This site on the UPF0303 protein N865_04600 from Actinomycetota poses a problem of mixed chemistry. Nonpolar proline, leucine and tryptophan side chains lie among acidic groups and exposed loop backbone, so a binder must cover greasy surface while giving polar atoms suitable partners.

Target sequence: MSGRDVLDELVAQEERLVFDRFDEDTAWELGVALREAARSAGLPIAISIRRNRQRLFHAALPGSSADNEGWLARKSAVVDRYGQSSLRVGEQFRVDGKSFEADSRLDPAVFAAHGGAFPILLRGTGCIGTVAVSGLPQREDHRLVVETLEAFLAARA

Starting binder, a helical miniprotein of 92 residues: SEEIQRYIEAFLEELKNNPDLSPDEREDLKSVYRYLMHVLLRKIKEADSDSEEFKENKEKLREYLDEAEAVAEEDGDEDLKEAVERYRKELN

Structure prediction before any mutation:
């Protein structure tokens, strides 16, 4: 699959994975769904859900560490800045023949365009926050978030 | 599950066979080792010490610990280095 094909799929995810409502109860329910998916598969991840930079949910599973907290923060910062998933931002740079670290002019201690953080998109508003995981290779972190969102939104349709 | 572990092990082989990993790919490599070390240690602790599963997983974990340590040394990655040291202590 080419980098353009991957990028097109990432764009399409953001066009369809959109909330009609999102509040503190939604964040709790989504966080629990993520935690249960990860726990049942034995995944050593940490989870963060934030709205307007306010923490609404956090969980750490066995095998995660303080290093994952830094990754959660840096990946979420990319989503806050771009309104796009952290994997999509990184992939766009790669497709353009660039490096996020070298060419974004953003501090790598604060921003990481590495998969695993996804925008909380509210219909009619846009990006209001982030849902993020850290602990797997970046495409697997991203996939866990997206697959959980797909099931979560489908169950609420 | 065993399907996820097999996928990650195959991904490890792809990453190891690429001499020119990008920084993103090097971070993925570290995540792969962290995952495999975690899963193997849990399997070792849950298995009978006399079983073939225990012996195979212990040998494989030792290999991954050595490889992860080399990556951590190369990159100056103190967090991964500490993780390797913790897993070694629990394995002994």
């Amino acid at each position: 699959m080419s980098g353009r094909d991957v990028l097109d799929e990432l764009v399409a995810q953001e066009e369809r994975l959109v909330f009609d409502r999102f509040d503190e109860d939604t964040a709790w329910e989504l966080g629990v769904a993520l935690r249960e998916a990860a726990r049942s598969a034995g995944l050593p991840i940490a989870i963060s859900i934030r709205r307007n930079r306010q923490r609404l949910f956090h969980a750490a599973l066995p095998g995660s560490s303080a290093d994952n907290e830094g990754w959660l923060a840096r990946k979420s910062a990319v989503v806050d800045r771009y309104g796009q998933s952290s994997l999509r931002v990184g992939e766009q740079f790669r497709v353009d023949g660039k490096s996020f670290e070298a060419d974004s002019r953003l501090d790598p201690a604060v921003f990481a365009a590495h998969g695993g953080a996804f925008p909380i998109l509210l219909r009619g508003t846009g990006c209001i926050g982030t849902v993020a995981v850290s602990g797997l290779p970046q495409r697997e972190d991203h996939r866990l978030v997206v697959e959980t969102l797909e099931a979560f939104l489908a169950a609420r349709a | 599950s065993e399907e996820i572990q097999r996928y990650i092990e195959a991904f490890l082989e792809e990453l190891k066979n690429n001499p020119d990993l990008s920084p993103d790919e090097r971070e993925d490599l570290k995540s792969v080792y962290r995952y495999l070390m975690h899963v193997l240690l849990r399997k070792i602790k849950e298995a009978d010490s006399d079983s073939e599963e225990f012996k195979e997983n212990k040998e494989k974990l030792r290999e991954y610990l050595d490889e992860a340590e080399a990556v951590a040394e190369e990159d100056g990655d103190e967090d991964l280095k500490e993780a390797v040291e913790r897993y070694r202590k629990e394995l002994n």

All structures and effects here are computed, and none has been confirmed by experiment. Every mutation is in the binder, and each mutant is compared with the parent sequence, meaning the best design up to that point.

## Mutant 1

What do D28N, Y35W and R42F do together? On binder helix 2, D28 lies against target P137 and hydrogen-bonds to the Q138 backbone, Y35 covers target P44 and L136, and R42 has no lasting partner.

Predicted binding is much weaker, with no reliable placement on the target. Removing the charge at 28 may impair its backbone hydrogen bond, but any of the mutations could contribute.

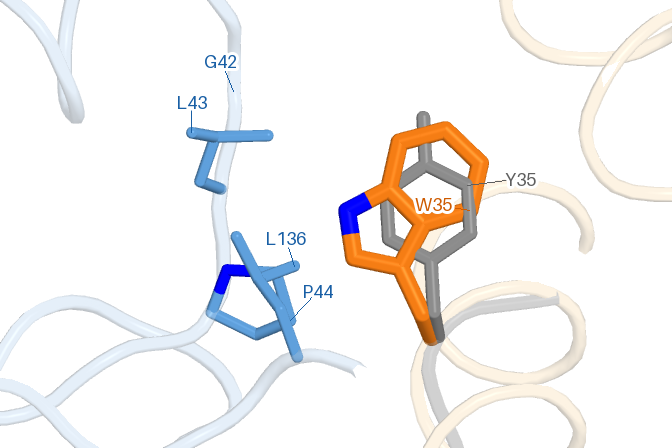
Y35W (old side chain gray, new orange) is overlaid on the parent's pose by target P44 and L136 (blue). Only one of the repeated predictions is pictured each time, with dashes for its possible hydrogen bonds; the description keeps to bonds found in a majority of the models.

## Mutant 2

How does the binder respond to Y7E, D28T and H38F? Y7, on helix 1, hydrogen-bonds to target E140, D28 holds the target's Q138 backbone, and H38 rests on target P44, P62 and G63.

Predicted affinity falls sharply, and the binding mode becomes uncertain. Glutamate at 7 could be repelled by E140, while phenylalanine at 38 offers nothing polar to the nearby backbone.

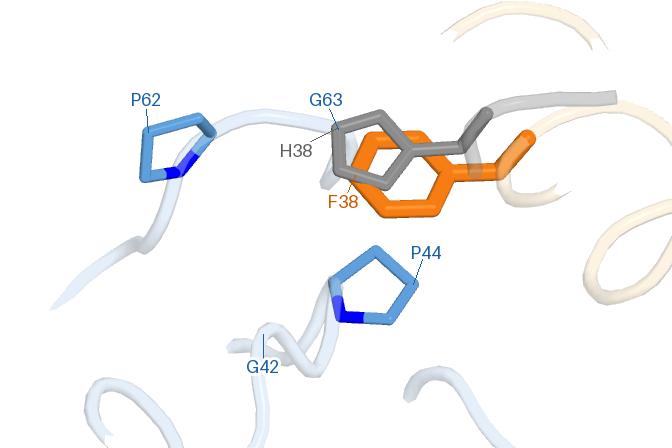
H38F is shown with target P44, P62 and G63.

## Mutant 3

What follows from D24E, R34N and R42F, all on helix 2? D24 forms a salt bridge with target R94 close to acidic E101, R34 forms one with target D67, and R42 has no regular contact.

Predicted binding is reduced. Binder E24 keeps its bridge and adds a hydrogen bond to Q138, N34 bonds to the G63 backbone, and F42 finds no steady partner. Losing the D67 charge pair may outweigh these gains.

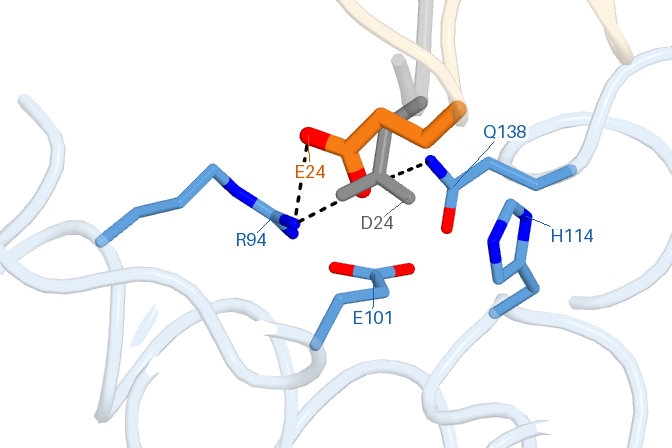
D24E appears among target R94, E101 and Q138.

## Mutant 4

What happens with I8R and D79K? I8, on helix 1, touches target P137, and D79, on helix 4, sits against the like charge of target D67.

The pair is predicted to weaken binding greatly, leaving no dependable pose. Lysine looks a natural match for D67, but arginine beside a nonpolar proline may cost more than it could repay. Neither is tested alone.

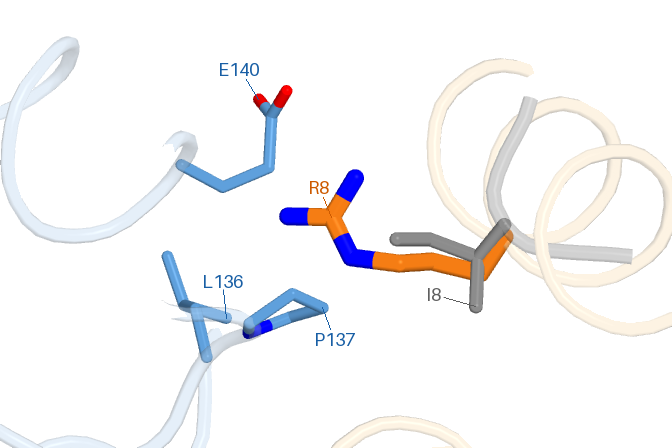
I8R is drawn near target L136, P137 and E140.

## Mutant 5

Where do E27K, D28T and R34K lead? E27 leans on target W71, D28 meets target P137 and Q138, and R34 pairs with target D67.

Predicted binding is far weaker, and no convincing complex forms. R34K preserves charge, so suspicion falls more on the charge reversal at 27 or on threonine's shorter polar reach at 28.

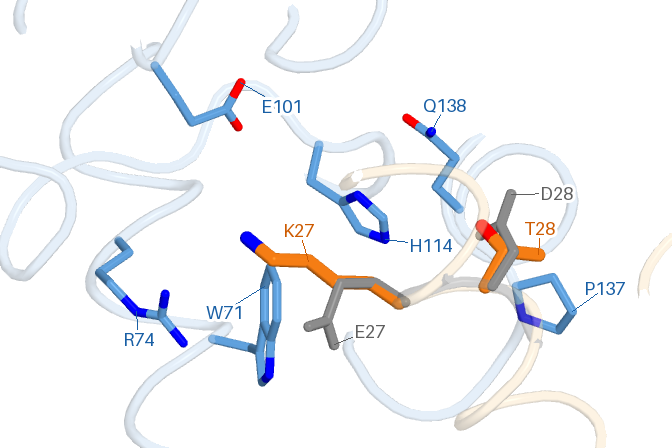
D28T and E27K are overlaid on the parent's pose near target W71, P137 and Q138.

## Mutant 6

What is the effect of D24E, E27M and H38Q? The original residues contact target R94, W71 and the P44/P62/G63 patch, respectively.

Predicted affinity drops steeply, and the binder's position is unresolved. D24E leaves the complex intact in mutant 3, which points tentatively to methionine at 27 or the loss of a flat ring at 38.

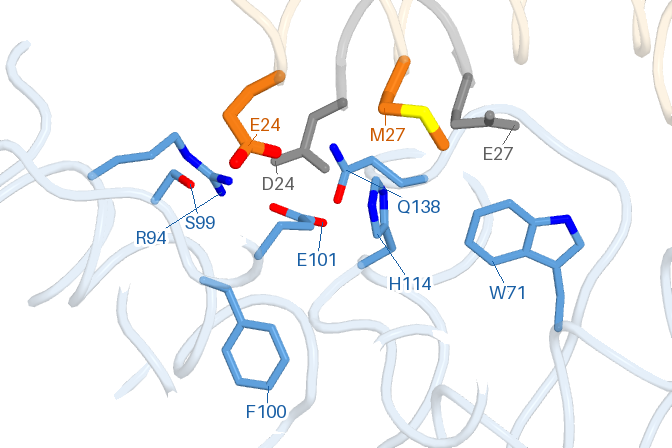
D24E and E27M are shown with target W71, R94 and E101.

## Mutant 7

How do I4L and E27Q fare? I4, on helix 1, touches target L43, and E27 lies against target W71.

Predicted binding is stronger, and this mutant becomes the parent sequence. Binder L4 now meets E140, while Q27 reaches both W71 and H114. A neutral amide may suit these rings better than a carboxylate, though the mutations share the credit. Binder V32 also gains contact with P137, while the Y7 hydrogen bond and R34 salt bridge are lost.

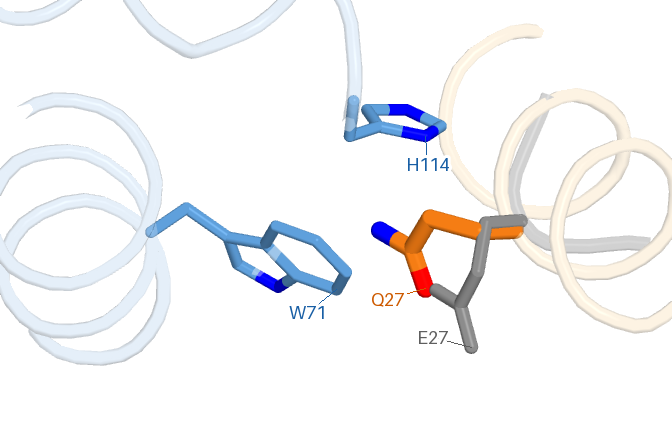
E27Q sits beside target W71 and H114.

## Mutant 8

What comes of L4F, Y35R and R42N? L4 contacts target E140, Y35 covers target P44 and L136, and binder R42 now hydrogen-bonds to the backbone of target G42.

Predicted binding is greatly reduced, with no trustworthy pose. A charged arginine at 35 is probably a poor cover for proline and leucine, although the other mutations may add to the loss.

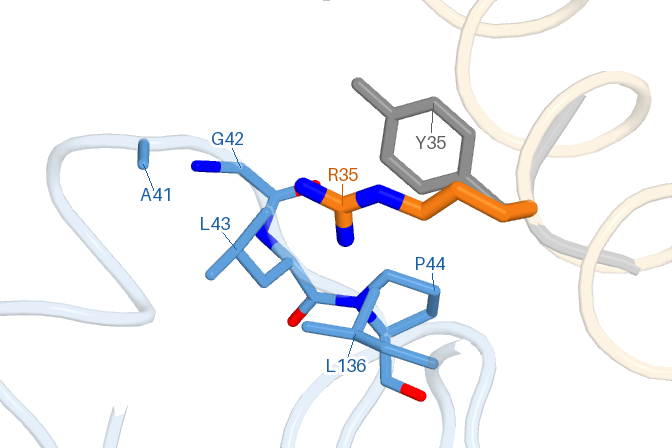
Y35R is overlaid on the parent's pose by target P44 and L136.

## Mutant 9

What do S1N, D24L and Y35W bring? The binder's terminal S1 grazes target A41, D24 bonds to target R94 and H114, and Y35 rests on target P44 and L136.

These mutations are predicted to weaken binding. Binder W35 spreads onto L43, P137 and E140 as well, but L24 merely leans on H114 and N1 has no stable partner. The wider coverage may not make up for the polar bonds lost at 24.

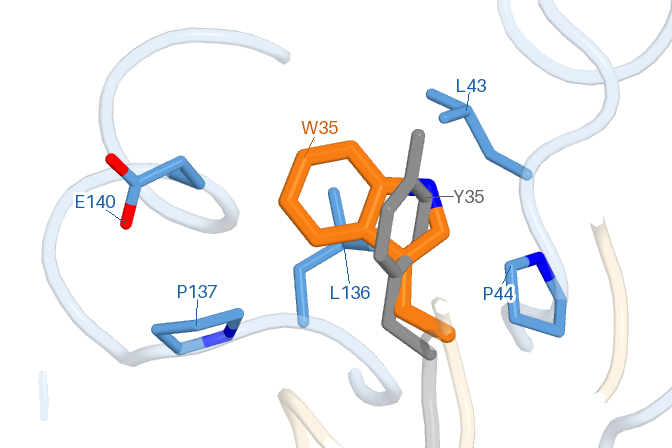
Y35W is shown with target L43, P44, L136, P137 and E140.

## Mutant 10

How does the interface take Y7F, D24E and H38W? Y7 lies on target E140, D24 bonds to target R94 and H114, and H38 covers target P44, P62 and G63.

Predicted affinity falls. Binder F7 and W38 keep those contacts, and W38 adds a hydrogen bond to the G42 backbone. However, E24 loses both polar bonds and only touches H114, while binder S31 leaves L136. Those losses are a plausible cause.

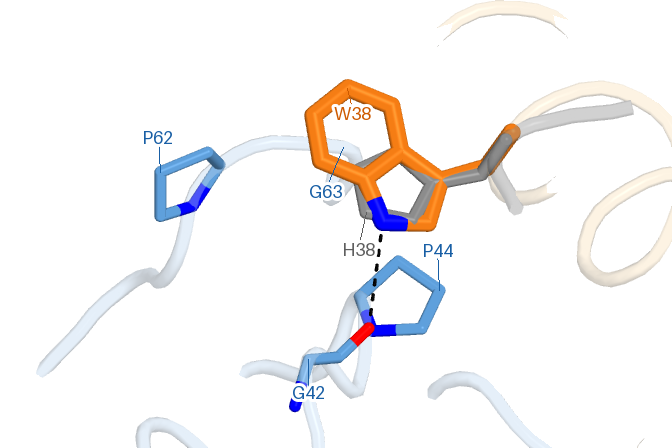
H38W appears with target G42, P44, P62 and G63.

## Mutant 11

What results from Y7L, D28Y and R34H? Y7 contacts target E140, D28 fits against target P137 and Q138, and R34 only brushes target S65 and D67.

Predicted binding is much weaker, and no clear arrangement emerges. As in every mutant that replaces D28, the likely trouble is disruption of its backbone hydrogen bond, here perhaps with crowding by the ring.

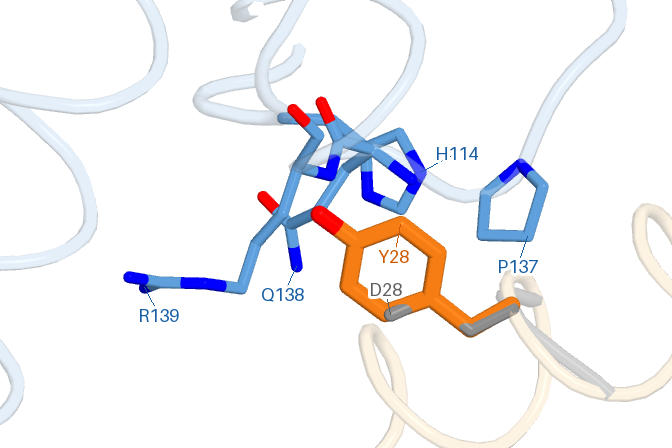
D28Y is overlaid on the parent's pose near target H114, P137 and Q138.

## Mutant 12

What about P23F, D24N and L40N, on helix 2? P23 scarcely reaches target E101, D24 bonds to target R94 and H114, and L40 has no consistent target contact.

Predicted binding is improved, making this the new parent sequence. Binder F23 lies against W71 and E101. N24 gives up the R94 bridge but hydrogen-bonds to H114 and the A113 backbone, while N40 stays out of the interface. Binder R34 regains its bridge to D67, and V32 loses its packing on P137. Aromatic packing and an amide that can donate hydrogen bonds may both help.

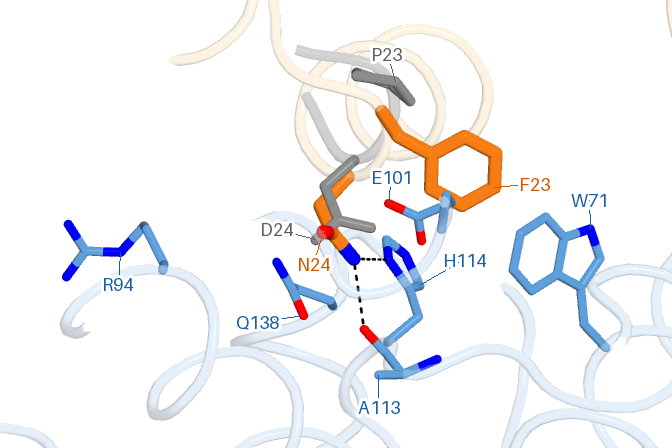
D24N and P23F are shown with target W71, E101, A113 and H114.

## Mutant 13

What do R34K and D50G change? R34 pairs with target D67, and D50 sits in a binder loop without a steady target partner.

Predicted binding is essentially unchanged, so the parent sequence stays. Binder K34 keeps the salt bridge, suggesting that either positive side chain serves, and G50 makes no regular contact.

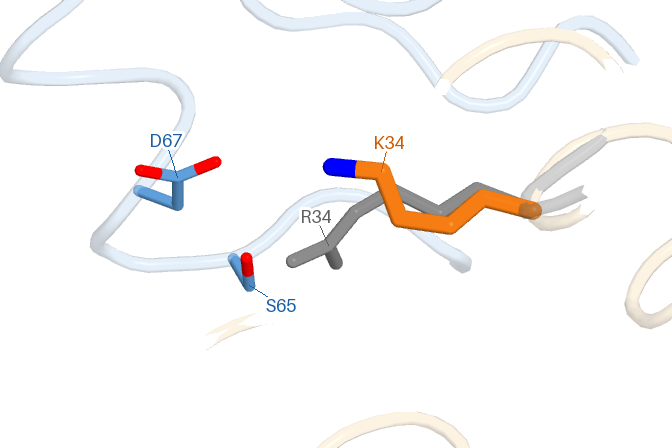
R34K is drawn beside target S65 and D67.

## Mutant 14

How do Y7T and R86K play out? Y7 rests on target E140, and R86, on helix 4, just reaches target S65.

Predicted affinity holds about level, and neither mutation is kept. Binder T7 only grazes E140 and K86 has no lasting contact. The ring at 7 seems dispensable, though new packing by binder N24 and V32 may compensate.

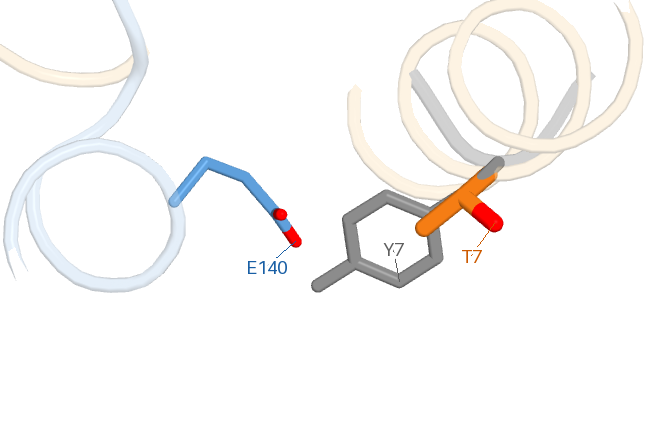
Y7T is shown next to target E140.

## Mutant 15

What happens with N24T and V32Y? N24 hydrogen-bonds to target H114 and the A113 backbone, and V32 lightly touches target P137.

Predicted binding is far weaker. Binder T24 loses both bonds, and although Y32 packs against P137, binder F11 leaves that proline, F23 leaves W71 and Y7 leaves E140. The bulky tyrosine may shift the binder just as threonine loosens its hold, and new contacts from binder I8, D28 and H38 do not make up the loss.

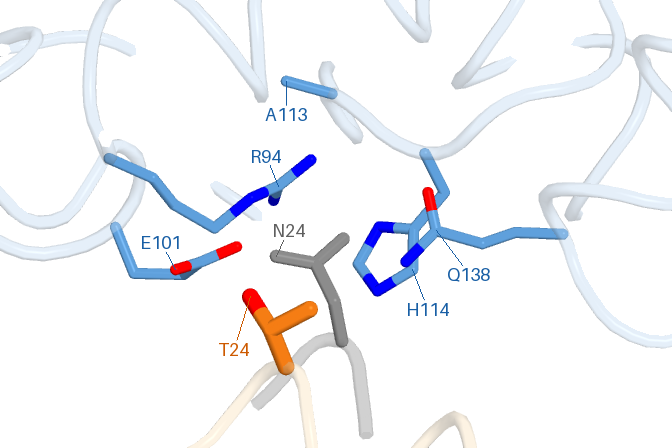
N24T appears among target R94, E101, A113 and H114.

## What the target asks for

The best design is mutant 12, which carries I4L, P23F, D24N, E27Q and L40N and has far stronger predicted binding than the start.

Final sequence: SEELQRYIEAFLEELKNNPDLSFNERQDLKSVYRYLMHVNLRKIKEADSDSEEFKENKEKLREYLDEAEAVAEEDGDEDLKEAVERYRKELN

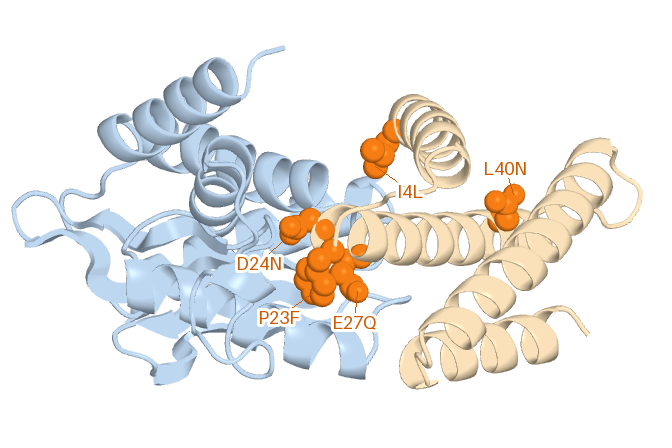
The final complex shows the target in pale blue, the binder in pale orange and the mutated side chains as orange spheres.

The predictions favor an interface carried by binder helix 2. Near its start, they favor an aromatic ring at 23 against target W71, with neutral amides at 24 and 27 facing target A113, H114 and W71. They favor aspartate at 28 for the target's Q138 backbone, arginine or lysine at 34 for target D67, and rings, Y35 and H38, over the target's P44, L136 and P62. Binder F11 and S31 cover target P137, and L4 meets target E140, while position 7 accepts threonine as well as tyrosine.

The designs with weaker predicted binding suggest avoiding replacement of binder D28, charges against the target's nonpolar patches, glutamate, leucine or threonine at 24, and extra bulk at 32. Because the mutations always come in groups, each of these preferences is an inference.